The target is a VOC family protein from Microcella.

Target sequence: MLKIFVNLPVADVGRSRAFYEALGFTINEAFSGESSACVVMSDTIYAMVMEPDDFAAFTDLPVADARTATAAMYALSADRRDEVDALLARAVAAGGTAARPPRDLGFMYSADVRDPDGHHWEFFWMDPVAAEQGPPS

Starting antibody Fv, numbered sequentially along each chain: VH: DVKLVESGGGLVKPGGSLKLSCAASGFTFSNYFMSWVRQTPEKRLEWVAIILYDDDSTYYSDSVKGRFTISRDNAKNTLYLQMSSLKSEDTAMYYCTRLVFDEPSFDLRMYWGQGTSVTVSS VL: DIQMTQSPASLSASVGETVTITCRASGNVYKQLAWYQQKQGKSPQLLVYNANSLDDGVPSRFSGSGSGTQYSLKINSLQPEDFGSYYCQHLWSKPFTFGGGTKLEIK

The two are predicted to dock like this:
């Protein structure tokens, strides 16, 4: 079973750790240290927040600054519509910044935030009929 | 060619009821979301309702919520709008639309039928 | 709710001229914007979706542009069949509101 580890350069690992804990994610302490933290989002989805020098060791290109240029937007699904509102509120209270305002199609509801380092997260709920079932076969 | 033909419009008194139908052809009806949009005599366009692939997933504008019911019969390739507690402001041409929803961008597009006229008057 | 303000309300132009119709949203609609043509006695027909994508079969003299809160439909080299009304609609968030329309009359 595939897993994803999204590696994110952050200016302050302690601040980023606190931000993702406030959203309700846990930290895997066994894979965390002073200059990095493993954020557990699900059994298969992880974010590794790390100081820029640690991140730079994995690439031969300059490390981008998410506060001034967007390279990626990360979307996480929620099981219920009200979880989207709750995640947005917790993110803003924890030092994140609302990005796009909530979008409501009726059958899809989403909200967008940037973490303290500018990394862009979208949280969305979708009616299971639209998401899981697709067109009847 | 995609074709949507509405019917069932007419003259009705305030507080009355009416059921609109939309016959679909030229595409696999059950594979698409459907919607209703209306155009008032003043030519203002207003979204009314959306239905996903079955009757369990329906969404309404606030102006009609609780009074209108969108439904579909995939075996007959037909969309319906049951209207009740009708008001004079419900007077409009009612259009059936095929609603295309594109993932992952969450983009919407509407393709319109011919329309059927509803007049709510004392 | 996001309101769409469309201008002008009416417009007269000659065959061969270029016209521009504008639509302003009261909030950002992130290019989730459509343009429709409605000829007299007919239903609306999709021209442009996602602000600048031309629907299949629409002549290339039609083009859409804009971002944020400001959007435009341009019709180059007007033809007699372009007479009618034009509407914008945002599809960002419900309610999916429409502009008030522009009646285009060919001189």
């Amino acid at each position: 079973m595939l897993k994803i580890f999204v590696n994110l350069p952050v200016a302050d690992v302690g601040r980023s750790r606190a931000f993702y804990e406030a959203l309700g994610f846990t930290i895997n302490e066994a894979f965390s240290g002073e200059s990095s933290a493993c954020v557990v989002m699900s059994d298969t989805i992880y974010a590794m927040v790390m100081e820029p020098d640690d991140f730079a060791a994995f690439t031969d290109l300059p490390v981008a600054d998410a506060r001034t240029a967007t390279a990626a937007m990360y979307a996480l699904s929620a099981d219920r519509r009200d979880e989207v509102d709750a995640l947005l509120a917790r993110a803003v209270a924890a030092g994140g910044t609302a990005a796009r305002p909530p979008r409501d199609l009726g059958f899809m509801y989403s909200a967008d935030v940037r973490d303290p380092d500018g990394h862009h997260w979208e949280f969305f709920w979708m009616d299971p009929v639209a998401a899981e079932q697709g067109p009847p076969s | 060619d995609v074709k949507l033909v509405e019917s069932g419009g007419g003259l009705v008194k305030p507080g009355g009821s009416l059921k609109l139908s939309c016959a679909a052809s030229g595409f696999t009806f059950s594979n698409y979301f459907m919607s209703w949009v209306r155009q008032t005599p003043e030519k203002r366009l207003e979204w009314v309702a959306i239905i996903l692939y079955d009757d369990d997933s329906t969404y309404y504008s606030d102006s009609v919520k609780g009074r209108f019911t969108i439904s579909r019969d995939n075996a007959k390739n037909t969309l319906y709008l049951q209207m009740s507690s009708l008001k004079s402001e419900d007077t409009a041409m009612y259009y059936c639309t095929r609603l295309v929803f594109d993932e992952p961008s969450f983009d919407l597009r509407m393709y319109w039928g011919q329309g059927t006229s509803v007049t709510v008057s004392s | 709710d996001i309101q769409m303000t469309q201008s002008p309300a009416s417009l007269s132009a000659s065959v061969g001229e270029t016209v521009t119709i504008t639509c302003r949203a009261s909030g950002n609609v992130y290019k989730q914007l459509a343009w429709y043509q409605q000829k007299q006695g007919k239903s609306p027909q999709l021209l442009v979706y996602n602000a600048n994508s031309l629907d299949d079969g629409v002549p290339s003299r039609f083009s859409g542009s804009g971002s944020g809160t400001q959007y435009s439909l341009k019709i180059n080299s007007l033809q007699p069949e372009d007479f009618g009304s034009y509407y914008c609609q945002h599809l960002w968030s419900k309610p999916f509101t429409f502009g008030g329309g522009t009646k285009l009359e060919i001189k």

All structures and binding effects here are computed predictions, not experimental measurements.

Q: In trial 1, what follows from heavy-chain p.Tyr53Asn and p.Phe101Val with light-chain p.Tyr30Phe?

A: By the model, binding is about as likely as before, so the starting design remains the incumbent. Heavy-chain Asn53 meets target Gln133 instead of Val129 and Gly134 to Pro136. Heavy-chain Val101 keeps target Phe107 but trades Met126 for Pro135. Light-chain Phe30 still rests on target Arg100 and Pro101 without the hydroxyl.

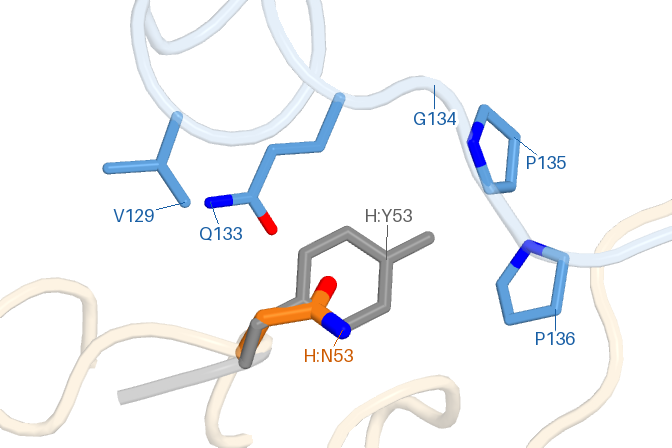
Heavy-chain p.Tyr53Asn (old side chain gray, new orange) with target Val129 and Gln133 to Pro136 (blue). Dashes in these pictures mark polar contacts in a single prediction; some don't hold up in repeat predictions, and the text doesn't count them.

Q: How does trial 2 fare with heavy-chain p.Tyr53Thr and light-chain p.Tyr30Leu and p.Lys94Tyr?

A: The model finds it far less likely to bind. Light-chain Tyr94 keeps the backbone hydrogen bond to target Asp104 but, being neutral, loses lysine's salt bridge. Heavy-chain Thr53 only grazes the target, while light-chain Leu30 preserves the old contacts. Since shrinking position 53 is tolerated in trial 1, the lost charge pair is the stronger suspect.

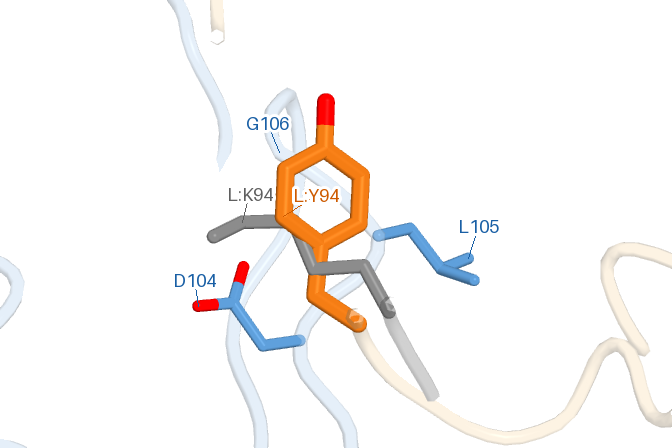
Light-chain p.Lys94Tyr with target Asp104, Leu105 and Gly106.

Q: What do heavy-chain p.Ser57Asn, p.Tyr59Gln and p.Leu108Tyr do in trial 3?

A: They make binding less likely in the model. Heavy-chain positions 57 and 59 lose steady contact, including their hydrogen bonds to target Asp127 and the tyrosine ring's packing against Gly106 and Phe107. Heavy-chain Tyr108 gains a hydrogen bond to the target's Leu105 backbone, but the antibody shifts position. The missing ring or the added bulk could be responsible.

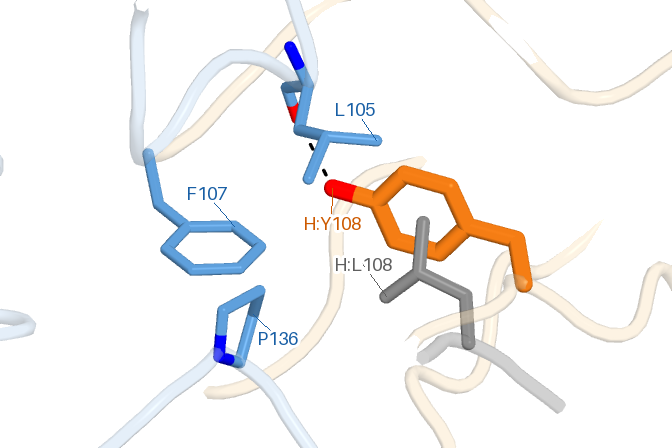
Heavy-chain p.Leu108Tyr with target Leu105, Phe107 and Pro136.

Q: Trial 4 combines heavy-chain p.Ser57Trp and p.Phe106Leu with light-chain p.Tyr30Trp. What happens?

A: Binding is predicted to be much less likely. Heavy-chain Leu106 retains the backbone hydrogen bond to target Arg103 but no longer reaches Met108 and Met126. Methionines pack well against aromatic rings, so this loss plausibly matters. Heavy-chain Trp57 also gives up the hydrogen bond to target Asp127, while light-chain Trp30 keeps tyrosine's partners.

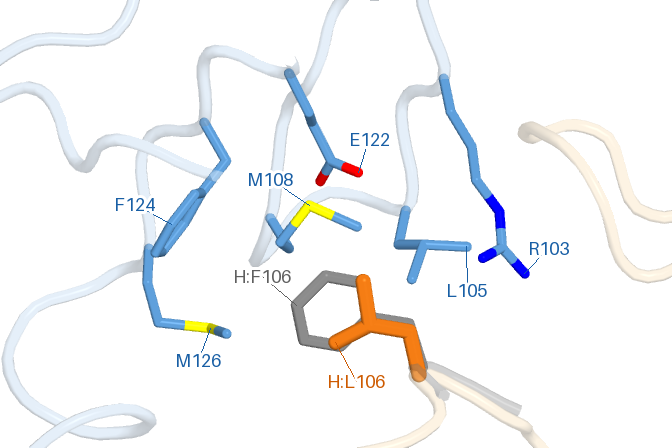
Heavy-chain p.Phe106Leu with target residues including Arg103, Met108 and Met126.

Q: What comes of heavy-chain p.Asn31Gly, p.Ser57Val and p.Phe101Trp in trial 5?

A: This design is more likely to bind, by the model, and becomes the incumbent with all three changes. Heavy-chain Trp101 keeps phenylalanine's contacts with target Phe107 and Met126 and extends to Gly134, Pro135 and Pro136. Heavy-chain Gly31 and Val57 only brush the target, and serine's hydrogen bond to target Asp127 is gone. The broad indole against the prolines probably supplies the gain, though it is not tested alone.

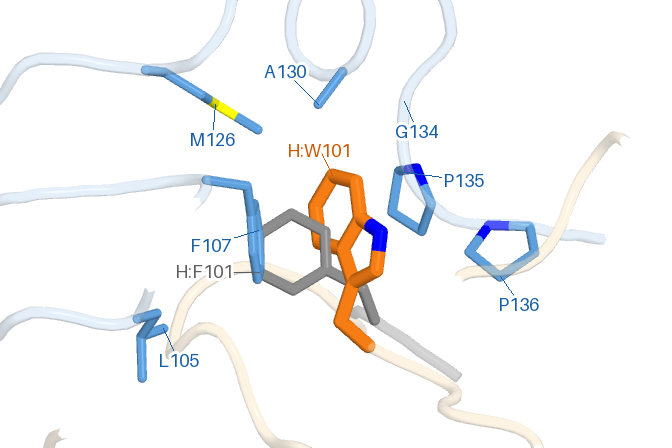
Heavy-chain p.Phe101Trp with target residues including Phe107, Met126 and Gly134 to Pro136.

Q: In trial 6, what is the effect of heavy-chain p.Trp101His and p.Asp102Glu with light-chain p.Tyr30Lys?

A: The model rates binding far less likely than for the incumbent. It cannot place the antibody reliably, so the new contacts are unknown. Smaller, polar histidine may cover the target's nonpolar patch around Phe107 poorly, and lysine may repel target Arg100, but both ideas are conjecture.

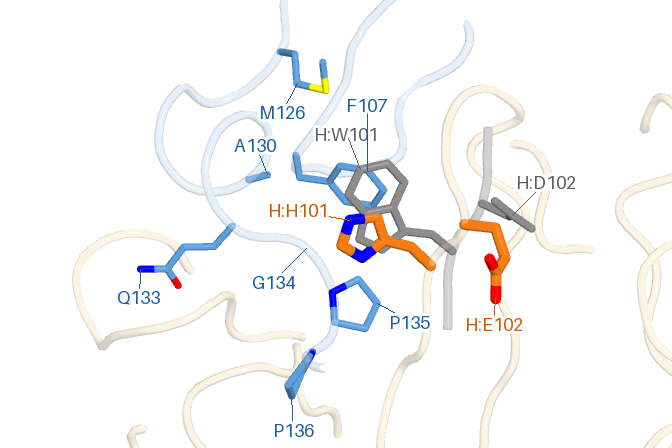
Heavy-chain p.Trp101His and p.Asp102Glu with target residues including Phe107, Met126 and Pro135.

Q: Where do heavy-chain p.Tyr59Phe, p.Val100Trp and p.Leu108Ile leave the design in trial 7?

A: Its predicted likelihood of binding is about unchanged, and the incumbent stays. Heavy-chain Phe59 still lies against target Gly106 but cannot hydrogen-bond to its backbone. Heavy-chain Trp100 turns a glancing contact with target Pro136 into packing and a hydrogen bond, and heavy-chain Ile108 touches target Leu105 instead of Phe107. Gains and losses may cancel.

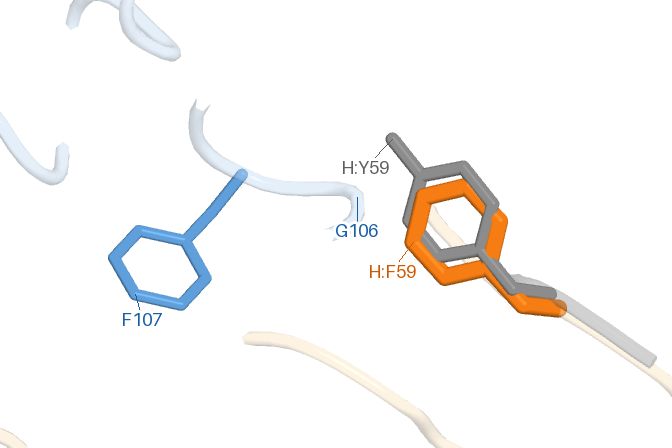
Heavy-chain p.Tyr59Phe with target Gly106 and Phe107.

Q: Trial 8 brings heavy-chain p.Asp102Glu and light-chain p.Gln32Glu and p.Lys94Ser. How does it compare?

A: It is far less likely to bind, according to the model. Light-chain Ser94 keeps the backbone hydrogen bond to target Asp104 but loses the salt bridge and the contact with Leu105, which may be costly, as in trial 2. Light-chain Glu32 exchanges a hydrogen bond to target Arg103 for a salt bridge without rescuing the design. Heavy-chain position 102 still just skims target Pro135.

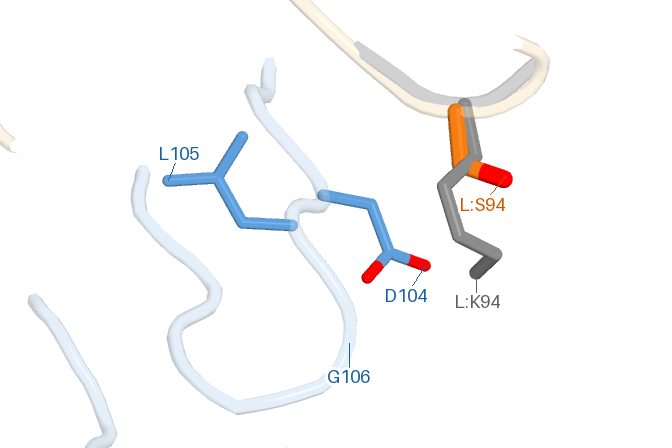
Light-chain p.Lys94Ser with target Asp104, Leu105 and Gly106.

Q: What results from light-chain p.Tyr30Asp, p.Leu91Ile and p.Lys94Arg in trial 9?

A: Binding becomes less likely, by the model. Light-chain Asp30 forms a salt bridge with target Arg100 but gives up ring packing against Arg100 and Pro101. Light-chain Ile91 keeps the backbone bond to target Arg103. Light-chain Arg94 preserves the salt bridge to target Asp104 while approaching the positive Arg81. Lost packing or repulsion could contribute.

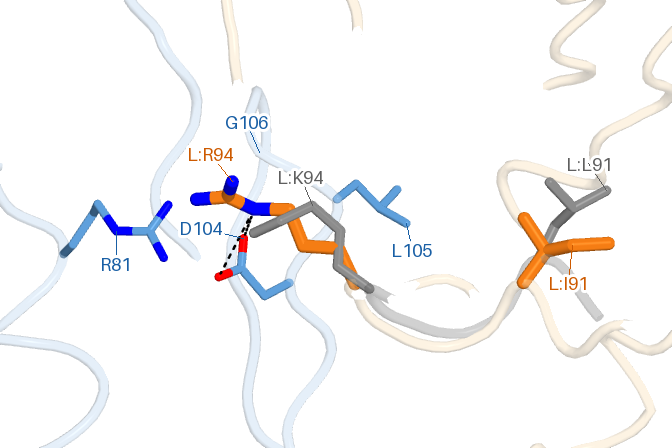
Light-chain p.Lys94Arg and p.Leu91Ile with target Arg81 and Asp104 to Gly106.

Q: How do heavy-chain p.Phe33His, p.Asp102Glu and p.Phe106Trp play out in trial 10?

A: The model judges the design much less likely to bind. Heavy-chain Trp106 holds target Arg103, Met108 and Met126 but loses Leu105 and Phe107, suggesting that a larger ring fits less well. Heavy-chain His33 still meets target Phe107, with a more polar ring. Heavy-chain Glu102 hardly contacts the target, yet its presence in trials 6 and 8 too means it cannot be assumed harmless.

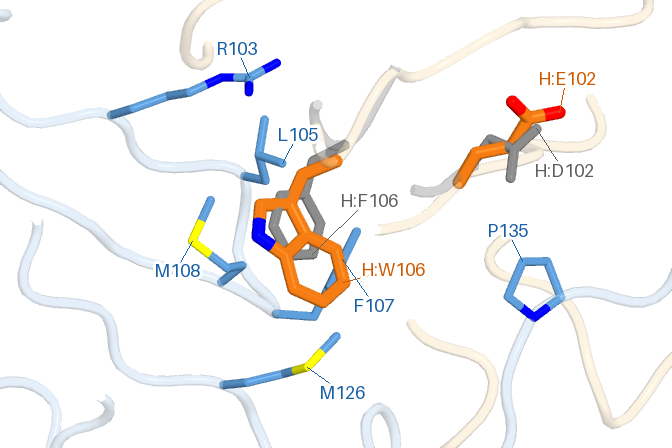
Heavy-chain p.Phe106Trp and p.Asp102Glu with target residues including Leu105, Phe107, Met108 and Met126.

Q: In trial 11, what follows from heavy-chain p.Phe33Trp with light-chain p.Leu91Trp and p.Trp92Asp?

A: Binding is far less likely in the prediction. Light-chain Asp92 gains a salt bridge to target Arg100 but loses the ring that lies against Arg100 and Arg103. Light-chain positions 91 and 92 keep their backbone bonds to target Arg103. Heavy-chain Trp33 adds target Pro136, while heavy-chain Trp101 loses target Met126 and Gly134. Uncovering Arg103 may hurt, as may crowding from the new tryptophans.

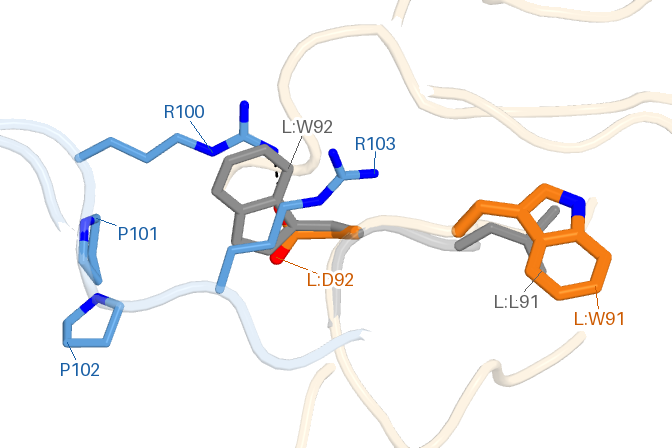
Light-chain p.Trp92Asp and p.Leu91Trp with target Arg100 to Arg103.

Q: Trial 12 joins heavy-chain p.Gly31Asp and p.Glu103Leu to light-chain p.Trp92Tyr. What happens?

A: The model finds this design more likely to bind, and all three changes pass into the new incumbent. Light-chain Tyr92 lets go of target Arg100, keeps the packing and backbone bond with Arg103, and adds a hydrogen bond to the Pro101 backbone. Heavy-chain Leu103 meets target Pro135 as glutamate does, but offers a nonpolar surface. Either could help, while heavy-chain Asp31 only brushes target Gln133 and Pro136.

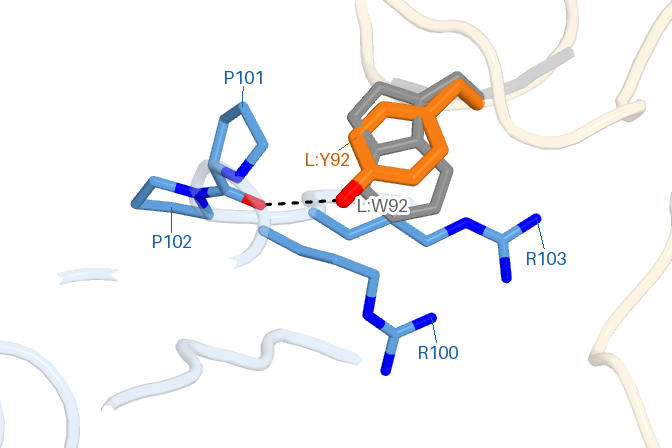
Light-chain p.Trp92Tyr with target Arg100 to Arg103.

Q: What do heavy-chain p.Tyr53Met and p.Trp101Val with light-chain p.Ser93Asp do in trial 13?

A: They leave the design far less likely to bind, by the model, with no dependable arrangement from which to read contacts. Valine probably cannot match tryptophan's span from target Phe107 to Pro136, although it substitutes adequately for phenylalanine in trial 1. Methionine replaces a ring resting on target Val129 and Ala130, and aspartate may repel target Asp104. The cause remains uncertain.

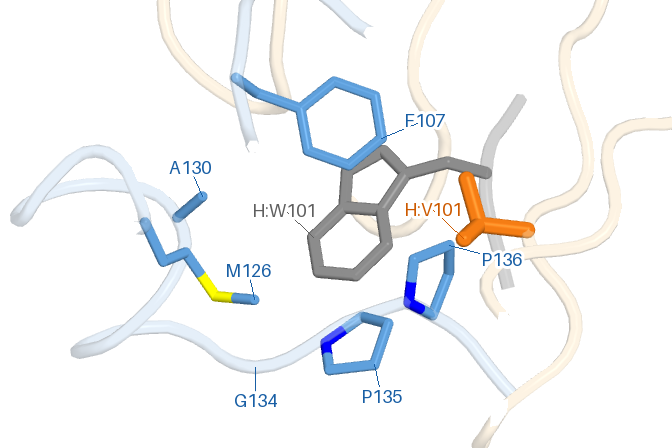
Heavy-chain p.Trp101Val with target Phe107, Met126, Ala130 and Gly134 to Pro136.

Q: How does trial 14 fare with heavy-chain p.Ser105Pro and light-chain p.Gln32Asp and p.Ser93Asp?

A: Compared with the incumbent, it is predicted to be much less likely to bind. Target Arg103 gains a salt bridge to light-chain Asp32 but loses glutamine's hydrogen bond and packing, its contact with light-chain position 93, and the backbone bonds from heavy-chain position 105 and light-chain Leu91. Light-chain Asp93 still bonds to the target's Asp104 backbone. A charge pair seems a poor substitute for this network.

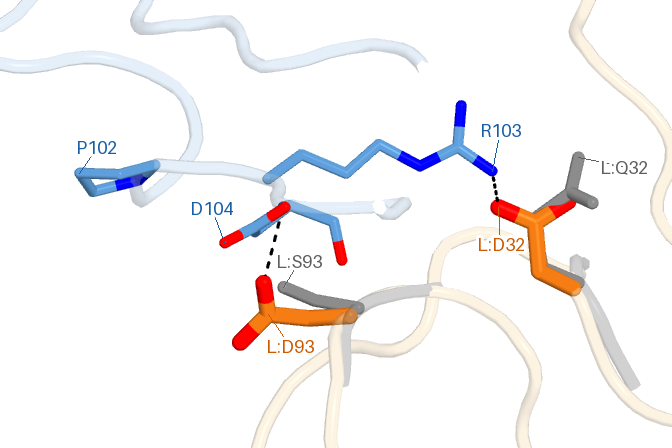
Light-chain p.Ser93Asp and p.Gln32Asp with target Pro102, Arg103 and Asp104.

The best design overall, by the model, comes from trial 12: VH: DVKLVESGGGLVKPGGSLKLSCAASGFTFSDYFMSWVRQTPEKRLEWVAIILYDDDVTYYSDSVKGRFTISRDNAKNTLYLQMSSLKSEDTAMYYCTRLVWDLPSFDLRMYWGQGTSVTVSS VL: DIQMTQSPASLSASVGETVTITCRASGNVYKQLAWYQQKQGKSPQLLVYNANSLDDGVPSRFSGSGSGTQYSLKINSLQPEDFGSYYCQHLYSKPFTFGGGTKLEIK

It is predicted to be more likely to bind than the start, and carries heavy-chain p.Asn31Asp, p.Ser57Val, p.Phe101Trp and p.Glu103Leu with light-chain p.Trp92Tyr.

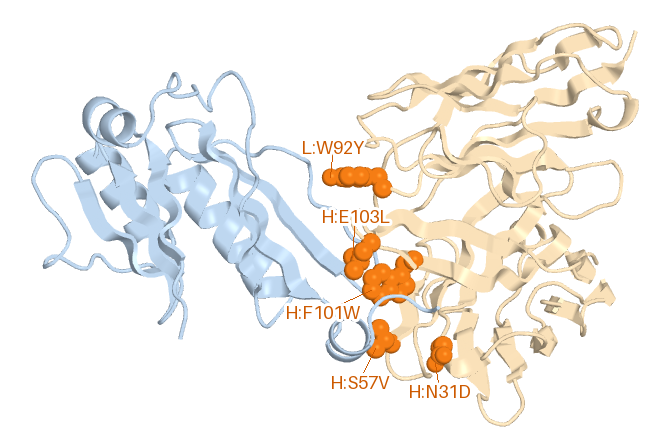
The final complex, with the target pale blue, the binder pale orange and side chains that differ from the start as orange spheres.

The predictions favor a binder that covers the target's nonpolar surface with well-sized rings and surrounds its Arg103 and Asp104 with hydrogen bonds, although each preference is inferred from grouped changes. On the heavy-chain side, they favor tryptophan at 101, linking target Phe107 and Met126 to the Gly134 to Pro136 loop, and phenylalanine at 106 against target Leu105, Phe107, Met108 and Met126. Heavy-chain Phe33, an aromatic ring at 59 and nonpolar Leu103 complete that cover, while a hydrogen bond from 57 appears dispensable.

On the light-chain side, they favor neutral Gln32, Tyr92 and Ser93 around target Arg103, an aromatic residue at 30 against target Arg100 and Pro101, and Lys94 paired with target Asp104. They argue against resizing heavy-chain Phe106, shrinking heavy-chain Trp101, removing the charge of light-chain Lys94 or disturbing the backbone bonds to target Arg103. They also discourage trading packing for acidic side chains beside target Arg100 and Arg103: every design that gains a salt bridge this way is modelled as less likely to bind.